# Side-chain replacements in a minibinder against a DUF3024 protein

The target was the DUF3024 domain-containing protein from Deltaproteobacteria bacterium.

Target sequence: MAAGREGDELMADFTEAYVRRALEPRLRGHGTIEVQQSGPSGFTIIHHYTSEWNGRPVSLPIARLRPNGNMLRLYWKRANGRWAPYQSNGHGQFVDSLDSCLKEIDADRWRCFWG

Starting binder sequence: DEIRELVKYILKDPEAKEIAKEMLEDKDDPEVQEQGLRQLLGYLKGNAGYDEEQRKKLRELVKDLTPSEKDEFIEMLKEALQ

This is the structural model for those sequences.
Amino acid sequence: MAAGREGDELMADFTEAYVRRALEPRLRGHGTIEVQQSGPSGFTIIHHYTSEWNGRPVSLPIARLRPNGNMLRLYWKRANGRWAPYQSNGHGQFVDSLDSCLKEIDADRWRCFWG
Amino acid sequence: DEIRELVKYILKDPEAKEIAKEMLEDKDDPEVQEQGLRQLLGYLKGNAGYDEEQRKKLRELVKDLTPSEKDEFIEMLKEALQ
């Protein structure tokens, strides 16, 4: 059964710290990462940065992870703003551990997450 | 005339054109426009098919655009892709 409110906040804090440790090195100081709860046991990764286009602060959702069994299904945001399932090597849905999802996000082989 | 040069980079690259078409599907949402521009410009600046001098030039072009030049860029792109 899910933990109480305080337990949920603690798990979210650990998750955010873990995700930030995995992804912020690639940013080289260009902004920060936030993790927002997205439904039960899912979350969205948000990049806070200064827009190169207009010089203003922006908060852009770059990836979404949803529970799929004991694993996570990875989504990316298309140029039209819609969420799409991430497909490693063009074959089926990417459903894997948090670590594997973060490695895919960090590597960004298809320029899905960071542009 | 920097706007025309940026549009030329996009039009000669089929993948960049595809990203641009998706970006223009919902031009009224600022978050969508930022997402689309980030992917489009990131692709152009990071594309291994361009040499380092070309990528540096692209970064400089984007950095120096005024707000009205950015609006003109969007309008030129719409016209070129219809």

Every structure and effect described here was predicted by computation, and none was measured.

## The binder's third helix and a nearby loop

The first variant, with valine in place of the binder's Leu65, was predicted to bind about as well as the starting sequence, which remained the working design. Both side chains reached from a loop to rest against the target's Trp53, so a smaller hydrophobic residue apparently sufficed.

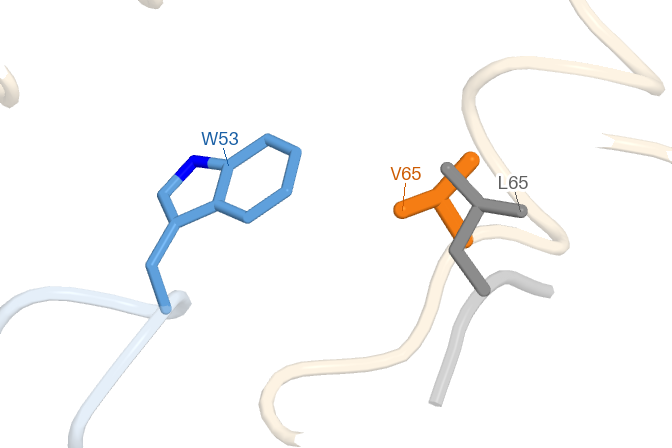
Valine (orange) in place of the binder's Leu65 (gray, overlaid on the new pose), beside the target's Trp53 (blue). Here and below, any dashes link polar atoms that lie close in one sampled model; the discussion ignores those that don't recur across predictions.

Leucine in place of Val32, in helix 3, also left predicted affinity essentially unchanged and was not kept. Valine had lain against the target's Asn80 and Gly81, whereas leucine only grazed these and Ala79. The binder's Glu25 also lost its hydrogen bond to Asn80, at no evident net cost.

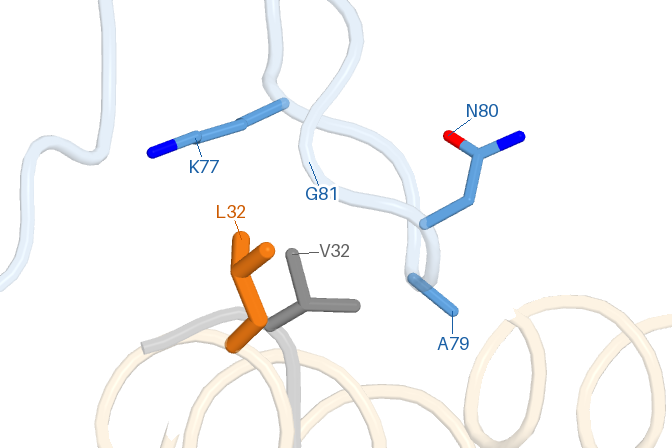
Leucine in place of Val32, near the target's Ala79, Asn80 and Gly81.

Isoleucine in place of Arg38 was expected to reduce affinity greatly. From helix 3, arginine had hydrogen-bonded to the target's His47 and Trp114 backbone while lying against Tyr49 and Trp114. Isoleucine's side chain could form no such bonds, and the variant could not be placed reliably on the target.

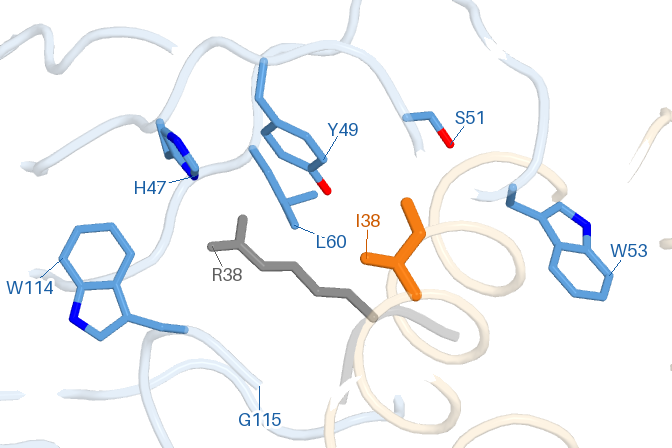
Isoleucine in place of Arg38, overlaid on the earlier pose with the target's His47, Tyr49 and Trp114.

With aspartate in place of neighbouring Gln39, the predicted effect was strongly negative. Glutamine had hydrogen-bonded to the target's backbone at Lys77, Ala79 and Cys112. No dependable complex emerged, plausibly because aspartate was shorter and lacked an amide to donate hydrogen bonds.

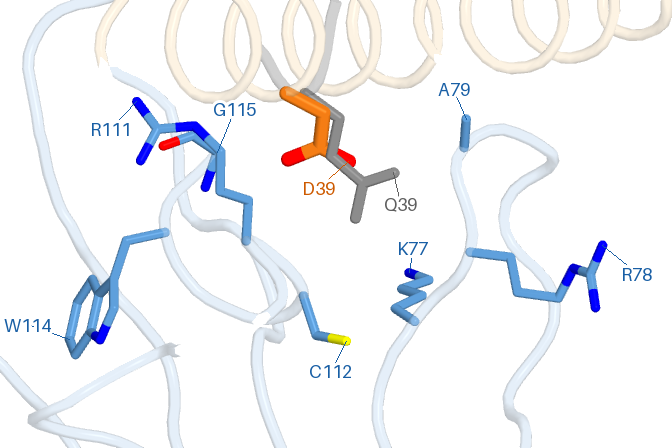
Aspartate in place of Gln39, overlaid on the earlier pose with the target's Lys77, Ala79 and Cys112.

Asparagine in place of Arg38 made a far poorer predicted binder, with no well-defined binding mode. Polarity alone seemed insufficient: asparagine could donate hydrogen bonds, but probably lacked the length to reach the target's His47 and Trp114 as arginine had.

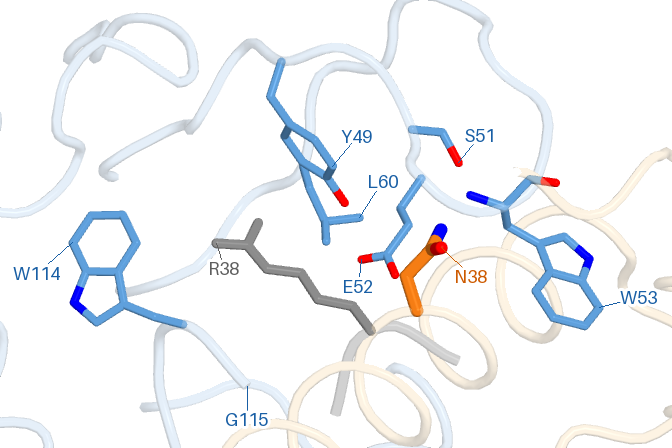
Asparagine in place of Arg38, overlaid on the earlier pose with the target's Tyr49 and Trp114.

Phenylalanine in place of Gly36, also in helix 3, was expected to reduce affinity sharply. Glycine had only brushed the target's Ala79, but slight contact need not have meant spare room. The ring may have crowded the interface, although the variant's placement was too uncertain to show this.

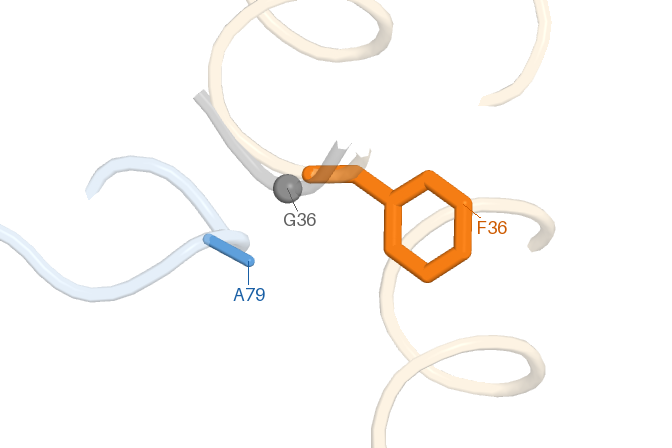
Phenylalanine in place of Gly36, beside the target's Ala79.

Back in the loop, phenylalanine in place of Leu65 had a neutral predicted effect and was not adopted. It preserved the contact with the target's Trp53, and the binder's Arg38 gained a hydrogen bond to the target's Tyr49. Position 65 thus appeared to tolerate hydrophobic side chains of quite different sizes.

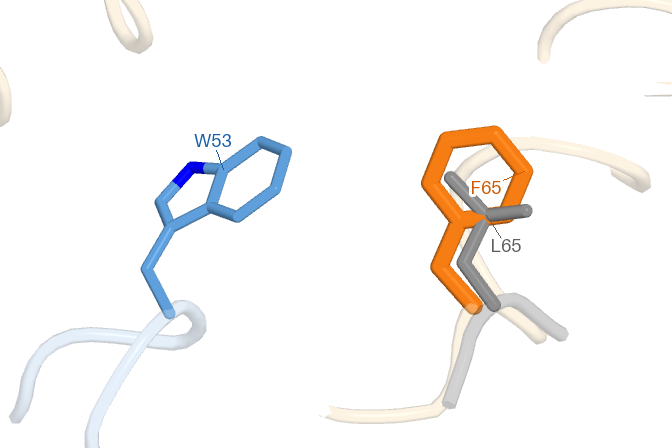
Phenylalanine in place of Leu65, beside the target's Trp53, with the old binder overlaid on the new pose.

The predicted effect of tryptophan in place of Glu34 was large and negative. This helix 3 glutamate had hydrogen-bonded to the target's Tyr49 and Ser51 and touched Val58 and Leu60, all in strands. The variant found no convincing position, perhaps because a bulky indole could not mimic a carboxylate accepting bonds from hydroxyl groups.

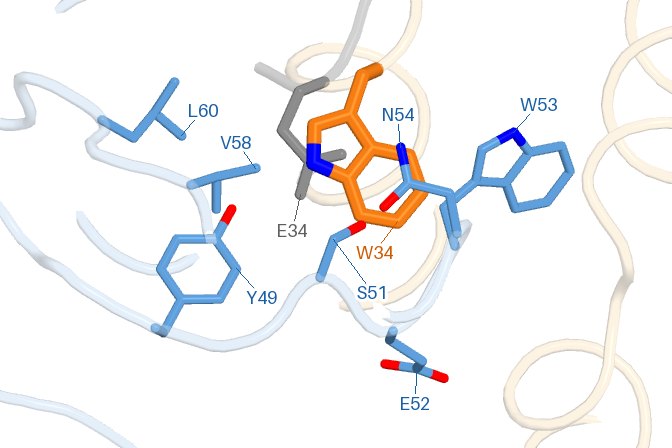
Tryptophan in place of Glu34, overlaid on the earlier pose with the target's Tyr49, Ser51, Val58 and Leu60.

One residue along, glutamate in place of Gln35 gave a much poorer predicted binder, with an unresolved binding mode. Glutamine had rested on the target's Leu60 and Lys77 and hydrogen-bonded to the Lys77 backbone. Glutamate kept the shape but exchanged a donor for a negative charge, which the nearby lysine apparently did not make worthwhile.

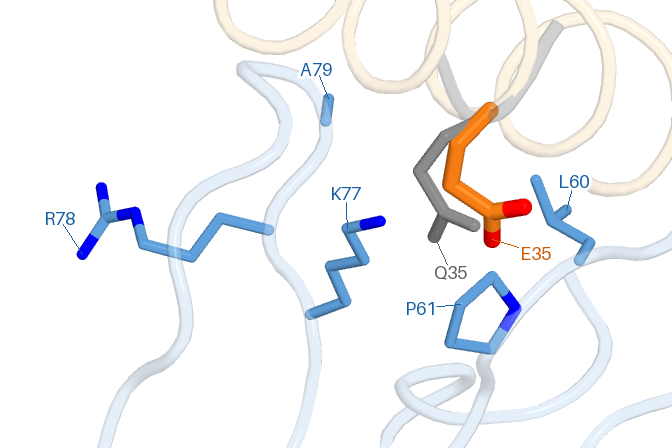
Glutamate in place of Gln35, overlaid on the earlier pose with the target's Leu60 and Lys77.

Valine in place of Gly36 was expected to reduce affinity severely, and it yielded no trustworthy complex. That a modest side chain fared like phenylalanine suggested very little space where the helix passed the target's Ala79. The starting sequence was still the working design.

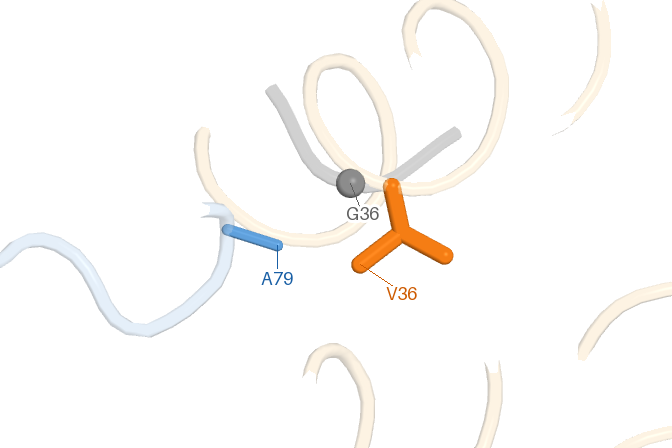
Valine in place of Gly36, beside the target's Ala79.

Arginine in place of Gln35 was expected to enhance affinity, and this variant became the working design. Arginine kept the contacts with the target's Leu60 and Lys77, added Ala79, and hydrogen-bonded to the backbone of Pro61 instead of Lys77. Elsewhere, the binder's Glu22 settled against the target's Arg78, and the binder's Arg38 gained a bond to the target's Phe113 backbone. These gains seemingly outweighed having a positive charge near Lys77. Charge pairing alone would have pointed to glutamate, so reach and hydrogen-bond donation probably mattered more.

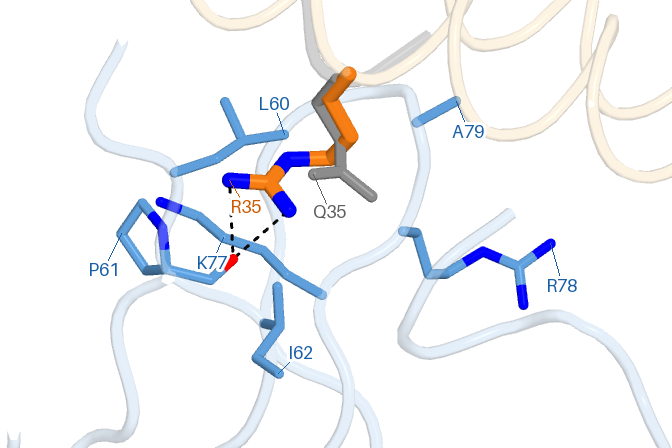
Arginine in place of Gln35, among the target's Leu60, Pro61, Lys77 and Ala79.

## Beside the target's Arg111 and Arg78

Serine in place of Gly46, further along helix 3, made no appreciable difference to predicted affinity and was left out. It leaned on the target's Arg111, which glycine had scarcely reached. Unlike Gly36, this glycine tolerated the replacement tried, but the added contact brought no clear benefit.

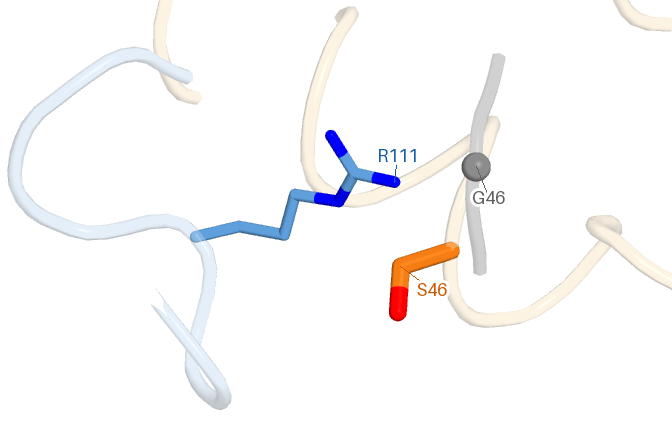
Serine in place of Gly46, beside the target's Arg111.

In helix 2, tryptophan in place of Glu22 produced a far poorer predicted binder. Glutamate had formed a salt bridge with the target's Arg78 and lain along Arg78, Ala79 and Asn80. Either the lost charge or the added bulk could have been responsible, and no reliable structure was available to separate them.

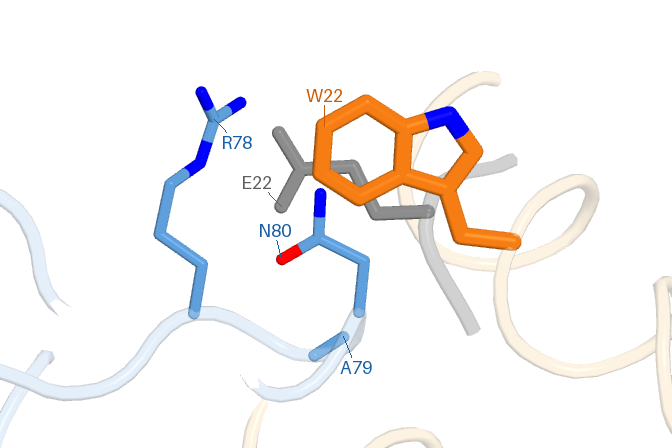
Tryptophan in place of Glu22, near the target's Arg78, Ala79 and Asn80.

## Around the target's Tyr49

For phenylalanine in place of Arg38, the predicted effect was strongly negative. In the working design, arginine touched the target's Tyr49, Leu60 and Trp114 and hydrogen-bonded to His47 and the backbones of Phe113 and Trp114. A ring might have suited such aromatic surroundings, yet the complex became uncertain, suggesting that arginine's polar tip was needed.

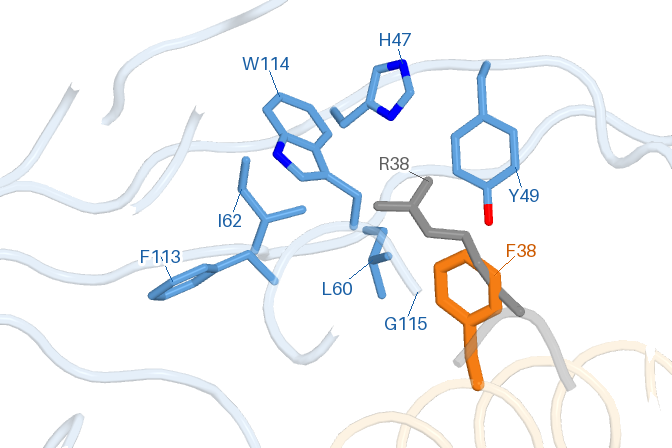
Phenylalanine in place of Arg38, among the target's His47, Tyr49, Phe113 and Trp114.

Glycine in place of Arg38 was expected to reduce affinity drastically, and left no clear binding mode. It removed the side chain behind those contacts and may also have loosened the helix. Since glycine could hardly cause crowding, the loss of arginine's interactions was the simplest explanation for all four replacements here.

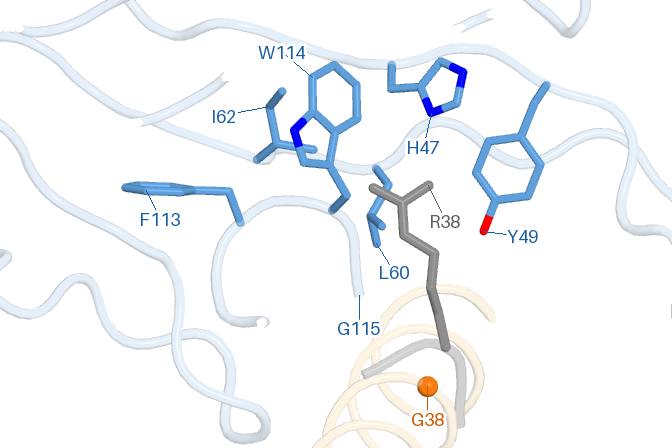
Glycine in place of Arg38, near the target's His47, Tyr49, Phe113 and Trp114.

The variant with glutamine in place of Glu34 was a much poorer predicted binder and could not be positioned with confidence. Glutamate had hydrogen-bonded to the target's Tyr49 and Ser51 while touching Tyr49 and Val58. Glutamine was nearly the same size, so this result, alongside the tryptophan one, pointed to a need for the carboxylate itself.

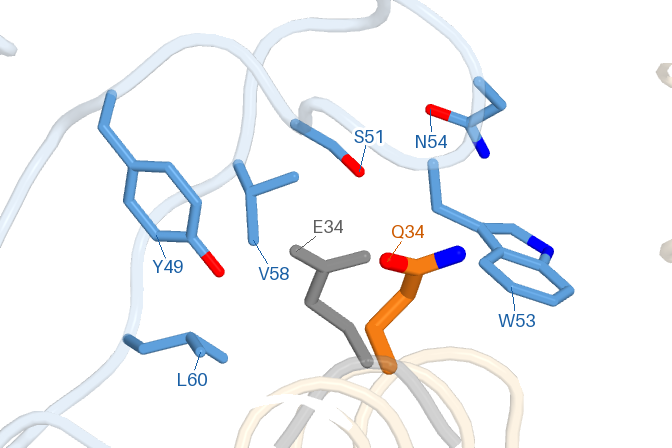
Glutamine in place of Glu34, near the target's Tyr49, Ser51 and Val58.

## The target's loops at Asn80 and Trp53

Asparagine in place of Val32 was expected to enhance affinity greatly, and it joined Arg35 in the working design. Valine had by then touched only the target's Asn80. Asparagine nestled against Ala79 and Asn80 and hydrogen-bonded to the backbones of Asn80 and Gly81. Given the earlier neutral result with leucine, this loop appeared to reward a polar partner for its backbone more than extra hydrophobic bulk.

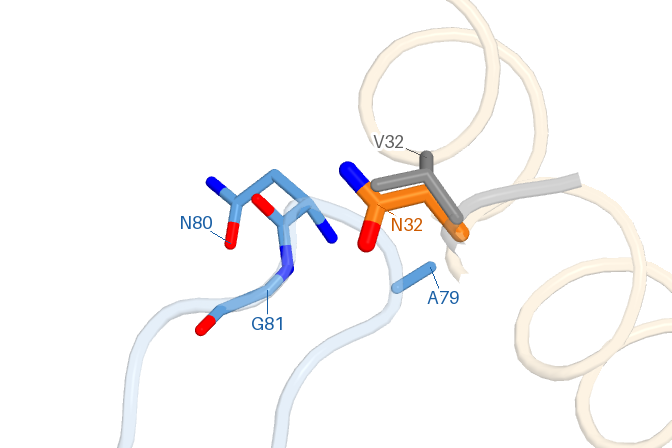
Asparagine in place of Val32, beside the target's Ala79, Asn80 and Gly81.

Glycine in place of Pro67, in helix 5, had a positive predicted effect and was carried forward. Proline had made no consistent contact, glycine only skimmed the target's Trp53, and the binder's Lys70 lost a hydrogen bond to the target's Glu52 backbone. These contacts did not explain the gain, though a more flexible backbone may have let the helix settle differently.

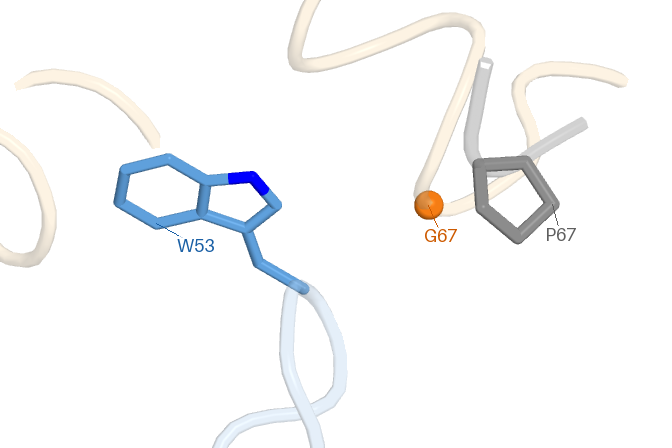
Glycine in place of Pro67, near the target's Trp53, with the old binder overlaid on the new pose.

## The interface as a whole

The best design combined arginine in place of Gln35, asparagine in place of Val32 and glycine in place of Pro67. It was a far better predicted binder than the starting sequence, with a confidently modelled interface.

Final binder sequence: DEIRELVKYILKDPEAKEIAKEMLEDKDDPENQERGLRQLLGYLKGNAGYDEEQRKKLRELVKDLTGSEKDEFIEMLKEALQ

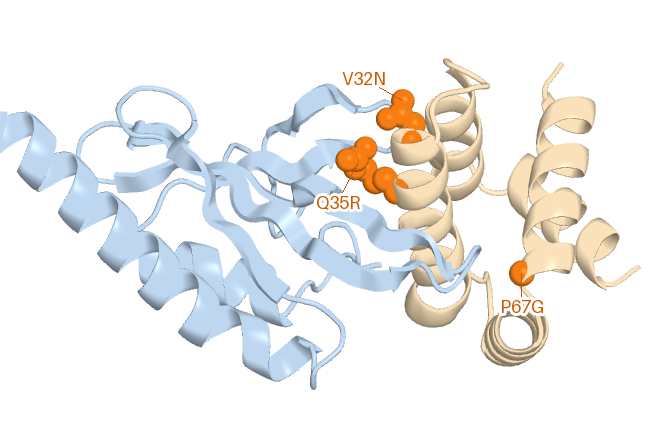
The final complex, with the target pale blue, the binder pale orange and the side chains that differ from the start as orange spheres.

The predictions favored an interface carried by polar side chains on binder helix 3, many of them bonding to the target's backbone. They called for long, positively charged donors at positions 35 and 38, the first reaching the target's Pro61 and the second His47, Phe113 and Trp114. Amides suited binder positions 32 and 39, with asparagine facing the target's Asn80 and glutamine facing Lys77, Ala79 and Cys112. Glutamate was preferred at binder position 34, for the target's Tyr49 and Ser51, and at position 22, for its Arg78.

Glycine was favored at binder position 36, probably for lack of room, and over proline at 67, for less certain reasons. Serine at 46 and a different hydrophobic residue at 65 offered no predicted advantage. The changes to avoid, according to the predictions, were replacing Arg38, giving up the glutamate at 22 or 34, putting an acidic residue at 35 or 39, and adding bulk at 36.